# A minibinder against an Actinomycetes carrier domain

How does a small helical protein grip a surface that is both oily and charged? That was the problem posed by our target, a carrier domain-containing protein from Actinomycetes. Its site mixed leucine and valine, which favor burial, with serine and acidic side chains, which give up their water reluctantly.

The target sequence: MNEFTLSDLEEILSAASGTDEPVELGGERADAPFAELGLDSLAILELCGRLERRYGVSVADDAVAEMPTPAAAVAYVNALLAKARA

The starting binder sequence: SIMDVIIAEAKERLRIALALLKKIARAMNKLEDKGIYDDNYYELEDIQEDVEDIIRELDRAIRYRTPTEKSVEEIDKELEKLSEAFEKVAAKL

Here is the predicted structure of the unmutated complex.
């Protein structure tokens, strides 16, 4: 995989939720704070752990603060993956 | 504004708490990988729960733009105690 997409983020967060309902982050929701979408800091920390395992990268301790919205998370992960290839 | 300062202070403590929780989770994962569920493991779990409670309070304060119930200084002291408790357990591993 060469780029991390919003769909990838939805897949990971849906898997982490442990519920039947898929996480939907498209449209205007991509710019809304995760908290308004029902995803707290603990959920985003779980996302960080899943990203580390899936991509074999190290996610910074303060990464949760860099991902306040789904769009910011997509941008953060793509920047992280780009640095790992450099 | 005063509320902006309060939120910034809560965000800084949230960053610290999340970093501590990540360390605790890594230590617990190592024990789980070895199948070790001893007194040290359950002590880590207790520390984890206390850190999670602080994180929930900080999340609420930031989300609703309200002061935390505990003062920033009190939260700092609790995080310091929890960090020290974690380090004591980690040293035994």
């Amino acid at each position: 995989m060469n780029e991390f997409t919003l769909s990838d983020l939805e897949e990971i967060l849906s898997a982490a939720s442990g519920t039947d309902e898929p996480v939907e982050l498209g449209g205007e929701r991509a710019d809304a704070p995760f908290a308004e979408l029902g995803l707290d800091s603990l959920a985003i920390l779980e996302l960080c752990g899943r990203l580390e395992r899936r991509y074999g990268v190290s996610v910074a301790d303060d990464a949760v603060a860099e991902m306040p919205t789904p769009a910011a998370a997509v941008a953060y992960v793509n920047a992280l993956l780009a640095k790992a290839r450099a | 504004s005063i509320m902006d300062v309060i939120i910034a202070e809560a965000k800084e403590r949230l960053r610290i708490a999340l970093a501590l929780l990540k360390k605790i989770a890594r230590a617990m994962n190592k024990l789980e990988d070895k199948g070790i569920y001893d007194d040290n493991y359950y002590e880590l779990e207790d520390i984890q729960e206390d850190v999670e409670d602080i994180i929930r309070e900080l999340d609420r304060a930031i989300r609703y733009r309200t002061p935390t119930e505990k003062s920033v200084e009190e939260i700092d002291k609790e995080l310091e105690k929890l960090s020290e408790a974690f380090e004591k357990v980690a040293a035994k591993l």

Nothing here was measured; every structure and every outcome was a prediction. The binder had 93 residues and faced the target with its first two helices. Each round applied mutations to the baseline, meaning the best binder up to that point.

Round 1. We began with L21V, K22V, D59N and R63K. On helix 1, Leu21 touched target Leu45, while Lys22 formed salt bridges with target Glu52 and Asp61. On helix 2, Asp59 hydrogen-bonded to target Ser41, and Arg63 to the backbone of target Ala35. With these swapped in, the binder ended up weaker in the prediction. No reliable binding geometry emerged, though the loss of the lysine's charge pairing may have contributed.

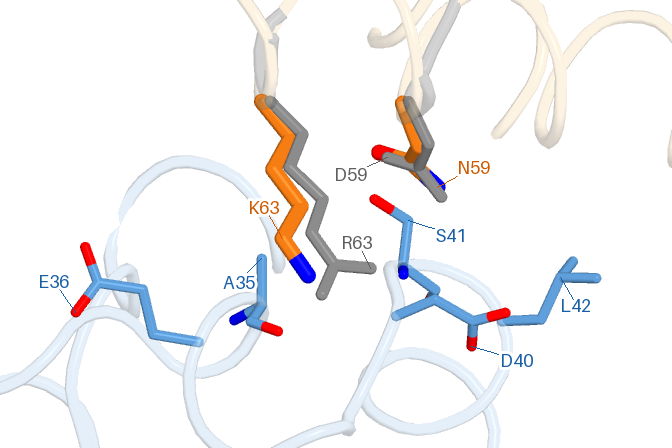
D59N and R63K, overlaid on the baseline pose near target Ala35, Asp40 and Ser41, with old side chains gray, new ones orange and target residues blue. These views use one predicted model apiece and draw its polar contacts as dashes; only those that persist from model to model count as bonds in the text.

Round 2. Next came K22P, R26N, E52V and I55Y. Binder Lys22 and Arg26 both paired with target Glu52, while the binder's own Glu52 and Ile55 rested on target Leu42. For this variant, the interface was predicted to bind far worse. The complex could not be placed with confidence. Proline tends to break helices, which made it one suspect among several.

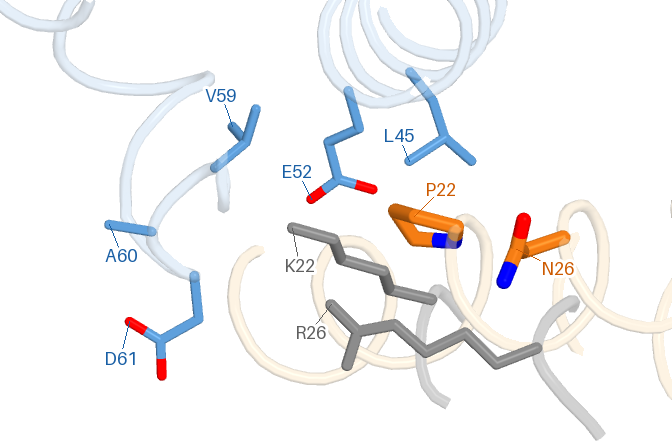
K22P and R26N beside target Glu52, Val59 and Asp61.

Round 3. L21H and D59L replaced the binder's leucine against target Leu45 and its aspartate at target Ser41. In this variant, the modelled hold on the target was far weaker. Its contacts were uncertain, but either mismatch could have mattered: a polar ring facing a leucine, or a hydrocarbon facing a hydroxyl.

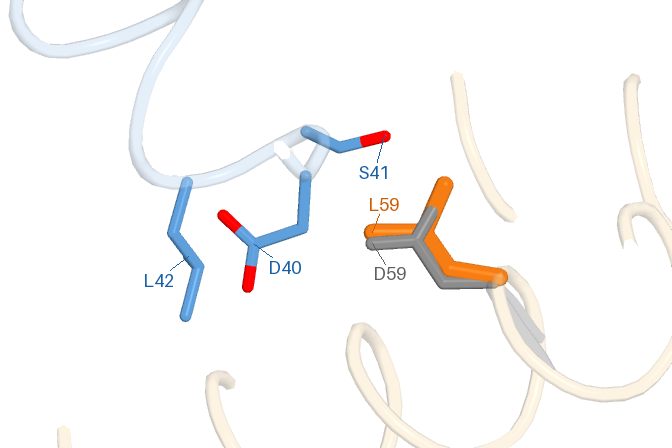
D59L, overlaid on the baseline pose near target Asp40, Ser41 and Leu42.

Round 4. L18D changed a single helix 1 residue, which nestled against target Ser41, Leu45 and Val64. Given this mutation, the variant was expected to fall far short of the baseline. No dependable pose was found. An aspartate in that largely oily spot would probably have lost its water without gaining a countercharge.

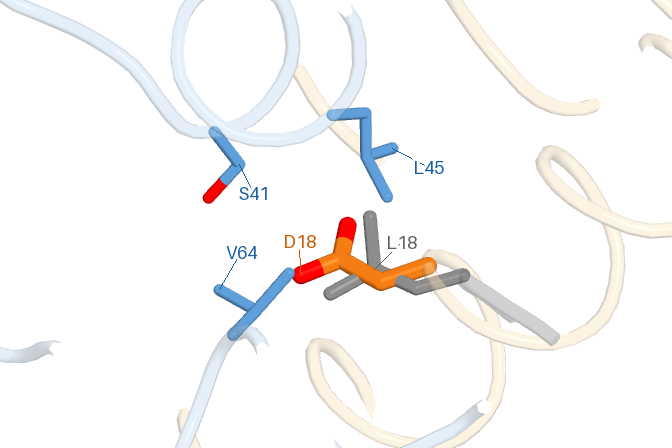
L18D among target Ser41, Leu45 and Val64.

Round 5. L18K changed the same leucine, alongside R15Q, where the binder's arginine only grazed target Asp62. So altered, the binder was predicted to bind far less readily. Its placement was unresolved. Together with round 4, this suggested that position 18 disliked either charge, although R15Q was never tested separately.

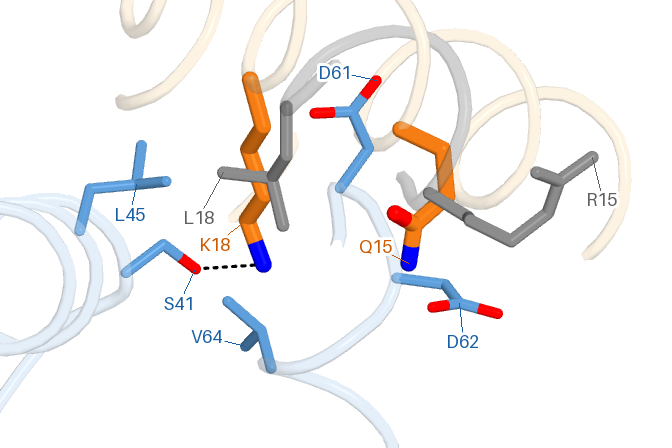
L18K and R15Q near target Leu45, Asp62 and Val64.

Round 6. D59Y stood alone. Binder Asp59 hydrogen-bonded to both the side chain and backbone of target Ser41, while lying near the like charge of target Asp40. Swapping in tyrosine gave a weaker predicted binder. There was no trustworthy geometry to inspect, but those hydrogen bonds may have been worth more than any relief from repulsion.

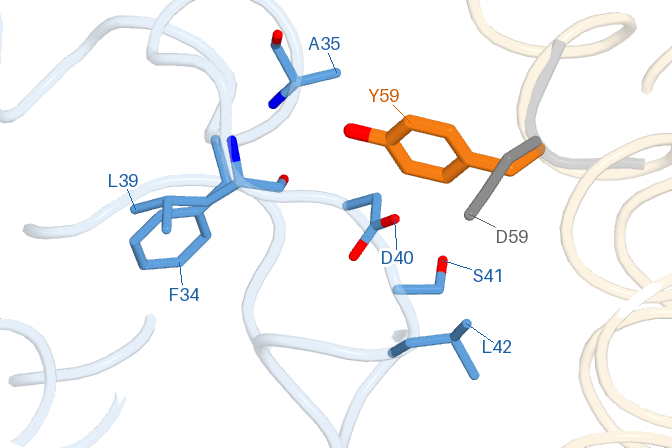
D59Y, overlaid on the baseline pose near target Ala35, Asp40 and Ser41.

Round 7. I55V trimmed one carbon from the helix 2 isoleucine that leaned on target Leu42. For this variant, the interface was computed to bind better, and it became the baseline. Valine still touched Leu42, so the contacts alone did not explain the gain. Perhaps the smaller side chain sat more comfortably in a tight space.

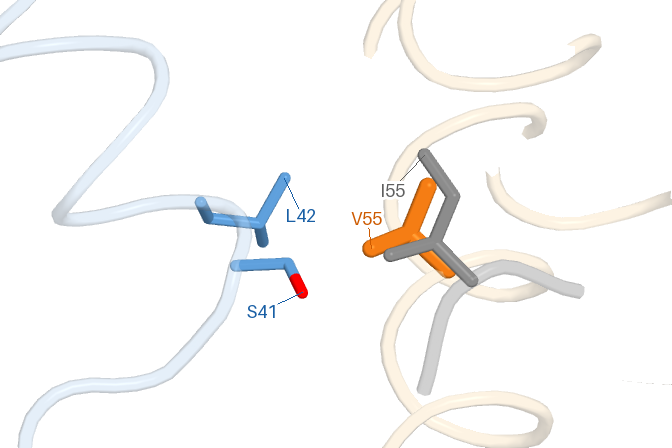
I55V beside target Ser41 and Leu42.

Round 8. L14T and D59N both concerned target Ser41, which binder Leu14 brushed and binder Asp59 held through hydrogen bonds. In this variant, the predicted hold was weaker. Thr14 remained peripheral, and Asn59 kept the bond to the serine's side chain but lost the one to its backbone. That loss was a plausible cause, though the threonine could have contributed.

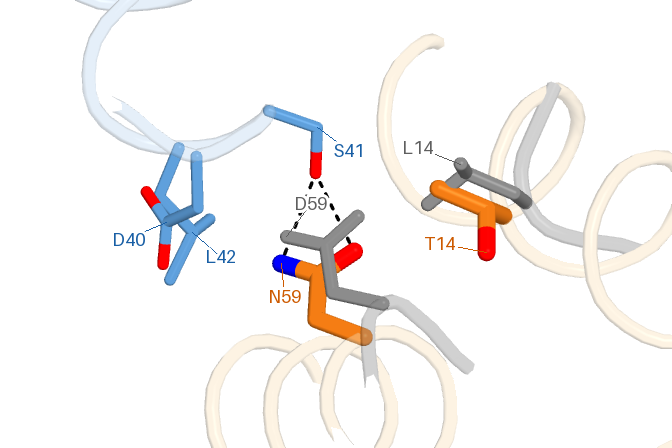
D59N and L14T around target Asp40, Ser41 and Leu42.

Round 9. L18D, L21M, K22Y and R63W arrived together. The binder's leucines touched target Leu45, its lysine bridged target Glu52 and Asp61, and its arginine met target Ala35. Given these mutations, binding was expected to fall well below the baseline. No clear pose emerged. L18D had been very damaging alone and may have sufficed here.

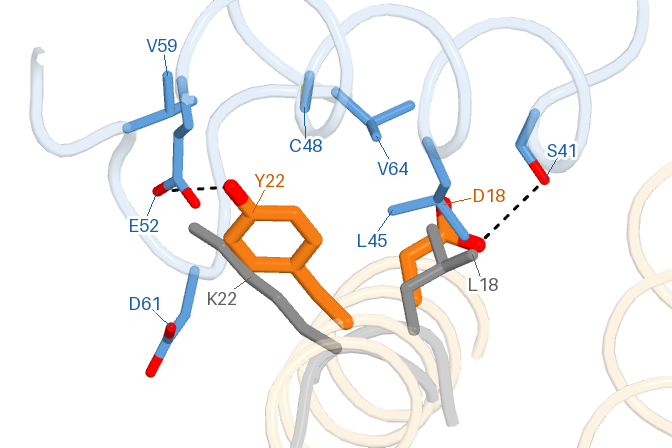
K22Y and L18D near target Leu45, Glu52, Asp61 and Val64.

Round 10. K22H and R63F replaced two positive side chains with rings. Besides its salt bridges, binder Lys22 bonded to the backbone of target Val59 and Ala60, while binder Arg63 touched and hydrogen-bonded to target Ala35. The binder was now predicted to bind more readily, and both mutations were carried forward. His22 lay against target Leu45, Val59 and Asp61 and hydrogen-bonded to Glu52 and Asp61, while Phe63 rested on Ala35. Elsewhere, binder Lys23 reached target Asp61, binder Arg26 gained a salt bridge to it, and binder Asp33 paired with target Arg53. This broader contact probably helped, but neither mutation could be credited alone.

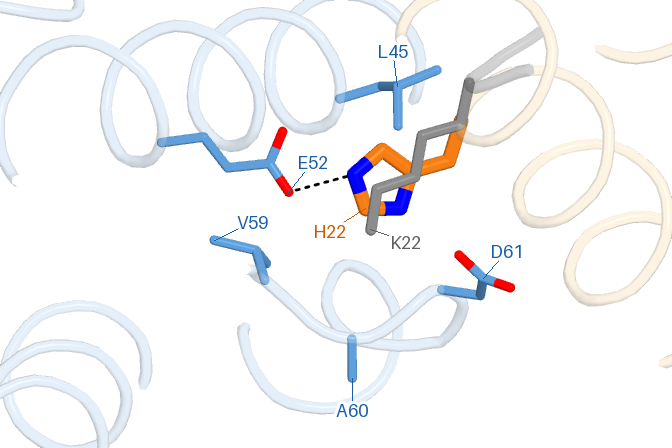
K22H among target Leu45, Glu52, Val59 and Asp61.

Round 11. Then came A10L, H22M, A61S and F63L. Binder Ala10 and Ala61 had no lasting target contact, whereas His22 and Phe63 made the contacts just described. With these swapped in, the binder ended up stronger in the prediction and became the baseline. Met22 gave up the histidine's hydrogen bonds but touched target Cys48 as well as Leu45, Val59 and Asp61. Leu63 stayed on target Ala35, and Leu10 and Ser61 remained off the interface. Flexible, nonpolar packing by methionine was a reasonable explanation, though it was never isolated.

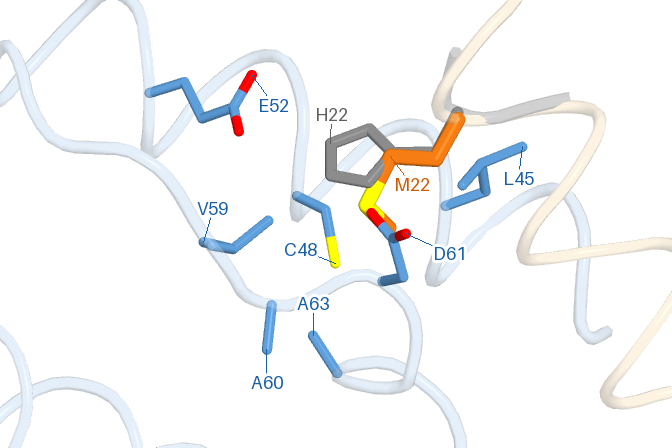
H22M among target Leu45, Cys48, Val59 and Asp61.

Round 12. R26V, N29Y, D59Y and L63Y spanned both helices. Binder Arg26 engaged target Glu52, Asp61 and the Val59 backbone, and binder Asn29 skimmed target Arg53. Asp59 and Leu63 met target Ser41 and Ala35, respectively. For this variant, the interface was modelled to bind far worse. Its geometry was uncertain, but removing polar anchors from both helices probably compounded the cost seen with D59Y alone.

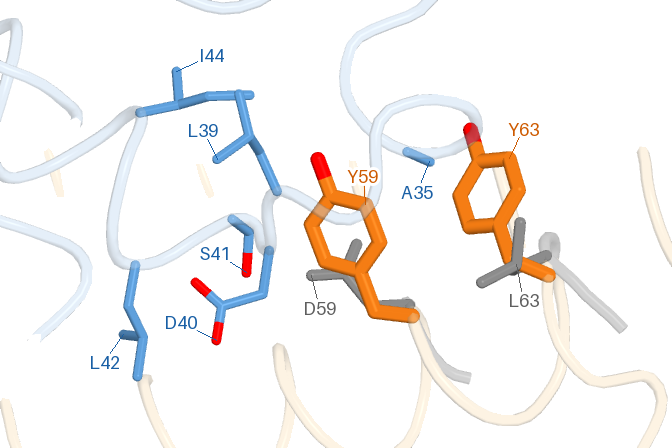
D59Y and L63Y near target Ala35, Asp40 and Ser41.

Round 13. P67A changed a binder loop residue with no persistent target contact. In this variant, the predicted hold was essentially unchanged, and the baseline stayed. Alanine made no steady contact either, suggesting that binding did not depend on the proline's stiffness.

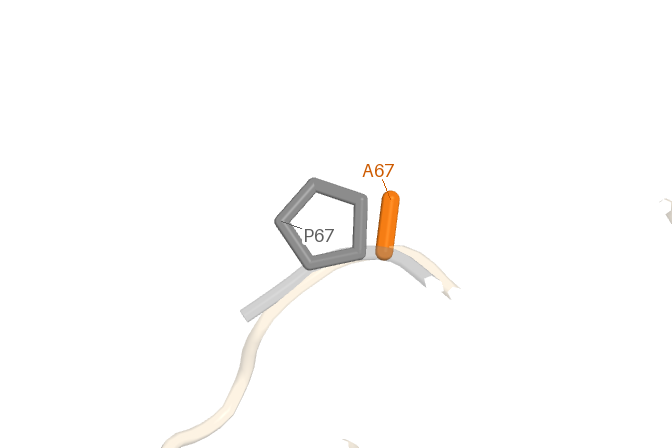
P67A, with no target residue near enough to show.

Round 14. V55L enlarged the binder's valine against target Leu42. Given this one mutation, the variant was expected to fall far short of the baseline. Leu55 touched target Ser41 as well as Leu42, so here an added contact accompanied a worse result. Leucine branches farther from the backbone than valine or isoleucine, and it may have crowded the serine.

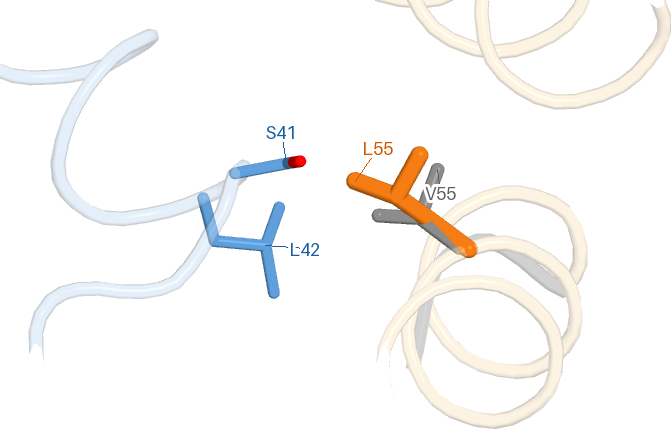
V55L beside target Ser41 and Leu42.

Round 15. A19N and V55M enlarged two small binder residues, which sat against target Asp61 and Leu42, respectively. Carrying both, the binder was predicted to bind far less readily. No convincing pose resulted. A long methionine fitted the idea of crowding at position 55, although the asparagine might also have lacked room.

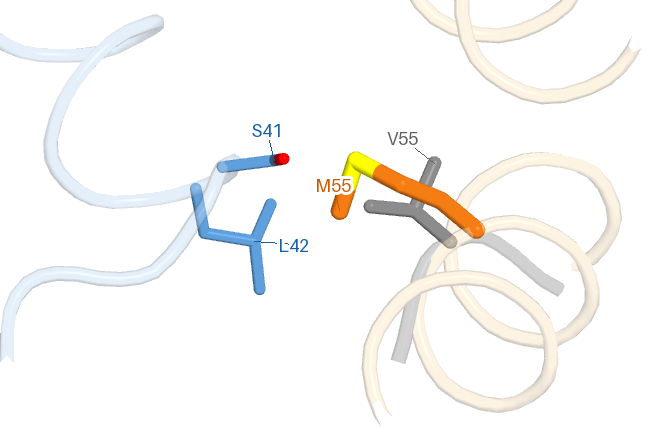
V55M beside target Ser41 and Leu42.

Round 16. N29W, D33E, R56Y and L63W followed. Binder Asn29 grazed target Arg53, with which binder Asp33 formed a salt bridge, while Arg56 and Leu63 lay on target Leu42 and Ala35. With these swapped in, predicted binding ended up about level with the baseline, which was retained. Trp29 settled against Arg53, Tyr56 kept Leu42, and Trp63 reached target Glu36 as well as Ala35, but Glu33 lost the salt bridge. Gains and losses may have cancelled.

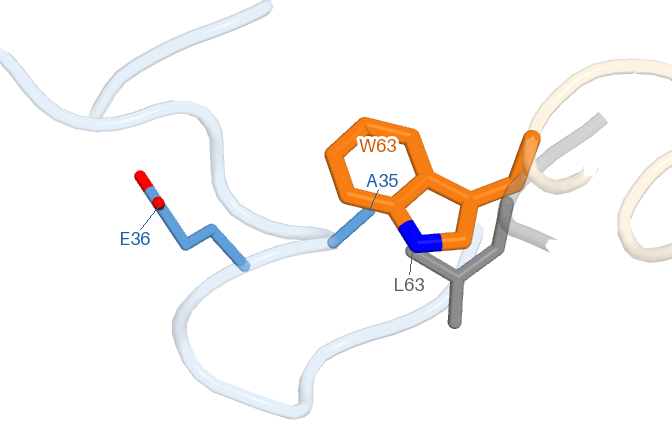
L63W beside target Ala35 and Glu36.

Round 17. M22F and P67G changed the binder's methionine against target Leu45, Cys48, Val59 and Asp61, along with its outlying loop proline. For this variant, the interface was computed to bind worse. Phe22 kept the same neighbors, so the contacts offered no explanation. The rigid ring may have fitted less well, or glycine may have loosened the loop.

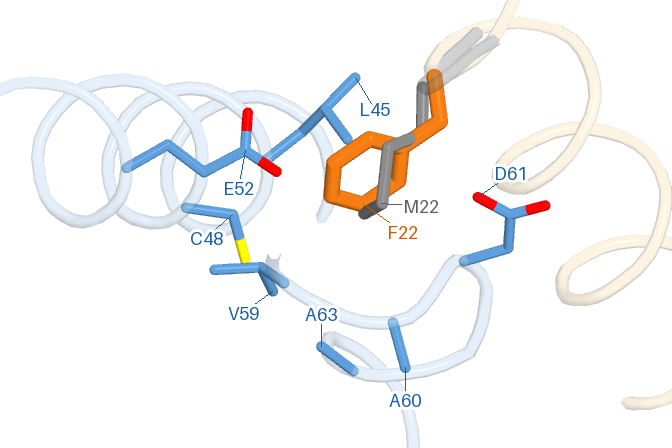
M22F among target Leu45, Cys48, Val59 and Asp61.

Round 18. L18F, A19K, V55S and R56H came as a set. Binder Leu18 touched target Ser41 and Val64, Ala19 met target Asp61, and Val55 and Arg56 shared target Leu42. In this variant, the modelled hold was far weaker. Without a reliable pose, we could only suspect excess bulk on helix 1 and lost nonpolar packing on helix 2.

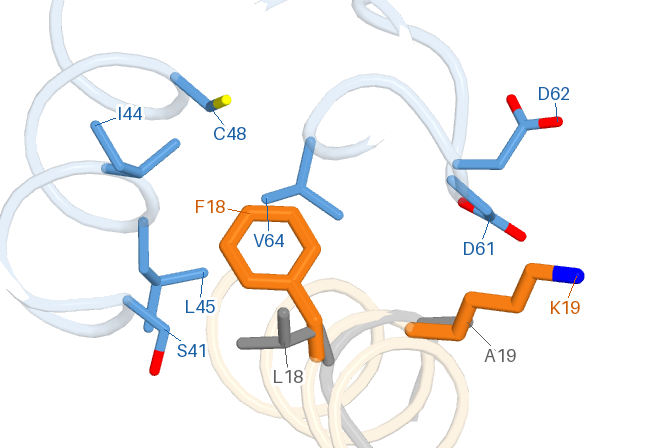
L18F and A19K near target Ser41, Asp61 and Val64.

Round 19. D50K and S61A altered two helix 2 residues that had no steady contact with the target. With both in place, the binder was predicted to bind much as before, and neither was kept. The new side chains also stayed clear, which probably explained why even a charge reversal was tolerated.

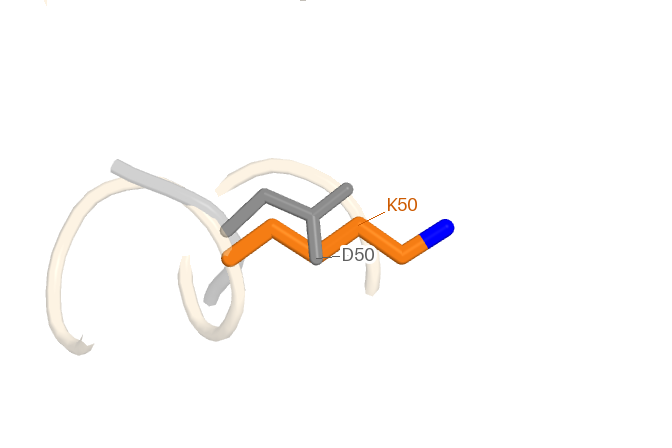
D50K, with no target residue near enough to show.

The best design overall was therefore the one from round 11, predicted to bind far better than the start and with a confidently modelled interface. It differed from the starting binder by A10L, K22M, I55V, A61S and R63L.

Its sequence: SIMDVIIAELKERLRIALALLMKIARAMNKLEDKGIYDDNYYELEDIQEDVEDIVRELDRSILYRTPTEKSVEEIDKELEKLSEAFEKVAAKL

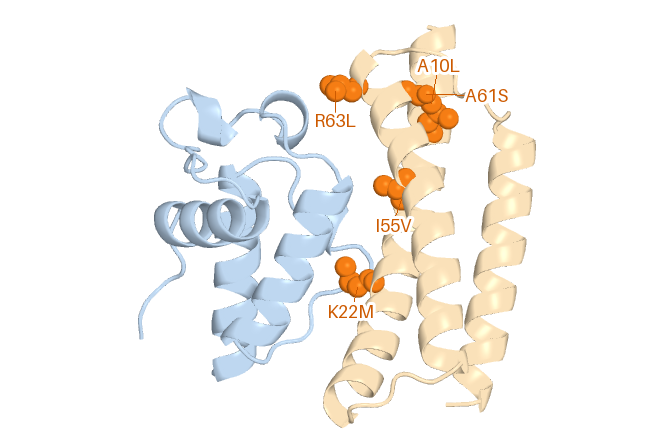
The whole final complex, with the target pale blue, the binder pale orange and side chains that differ from the start as orange spheres.

So what did this target want from a binder? On helix 1, the predictions favored a nonpolar center: Leu18 against target Ser41 and Val64, Leu21 against target Leu45, and flexible Met22 reaching target Cys48 and Val59. Around that center, the best design kept small Ala19 against target Asp61 and offered complementary charges, Arg26 for target Glu52 and Asp61, and Asp33 for target Arg53.

On helix 2, they favored compact Val55 against target Leu42, flanked by binder Glu52 and Arg56, and Asp59 hydrogen-bonded to target Ser41 despite the acid next door. Binder position 63 appeared more permissive, accepting several hydrophobic side chains against target Ala35.

The clearest things to avoid, each predicted to hurt on its own, were aspartate at binder position 18, leucine at 55 and tyrosine at 59. The combined mutations suggested, less firmly, a broader lesson: keep charge out of 18, extra bulk out of 55, and the aspartate's hydrogen bonds intact at 59.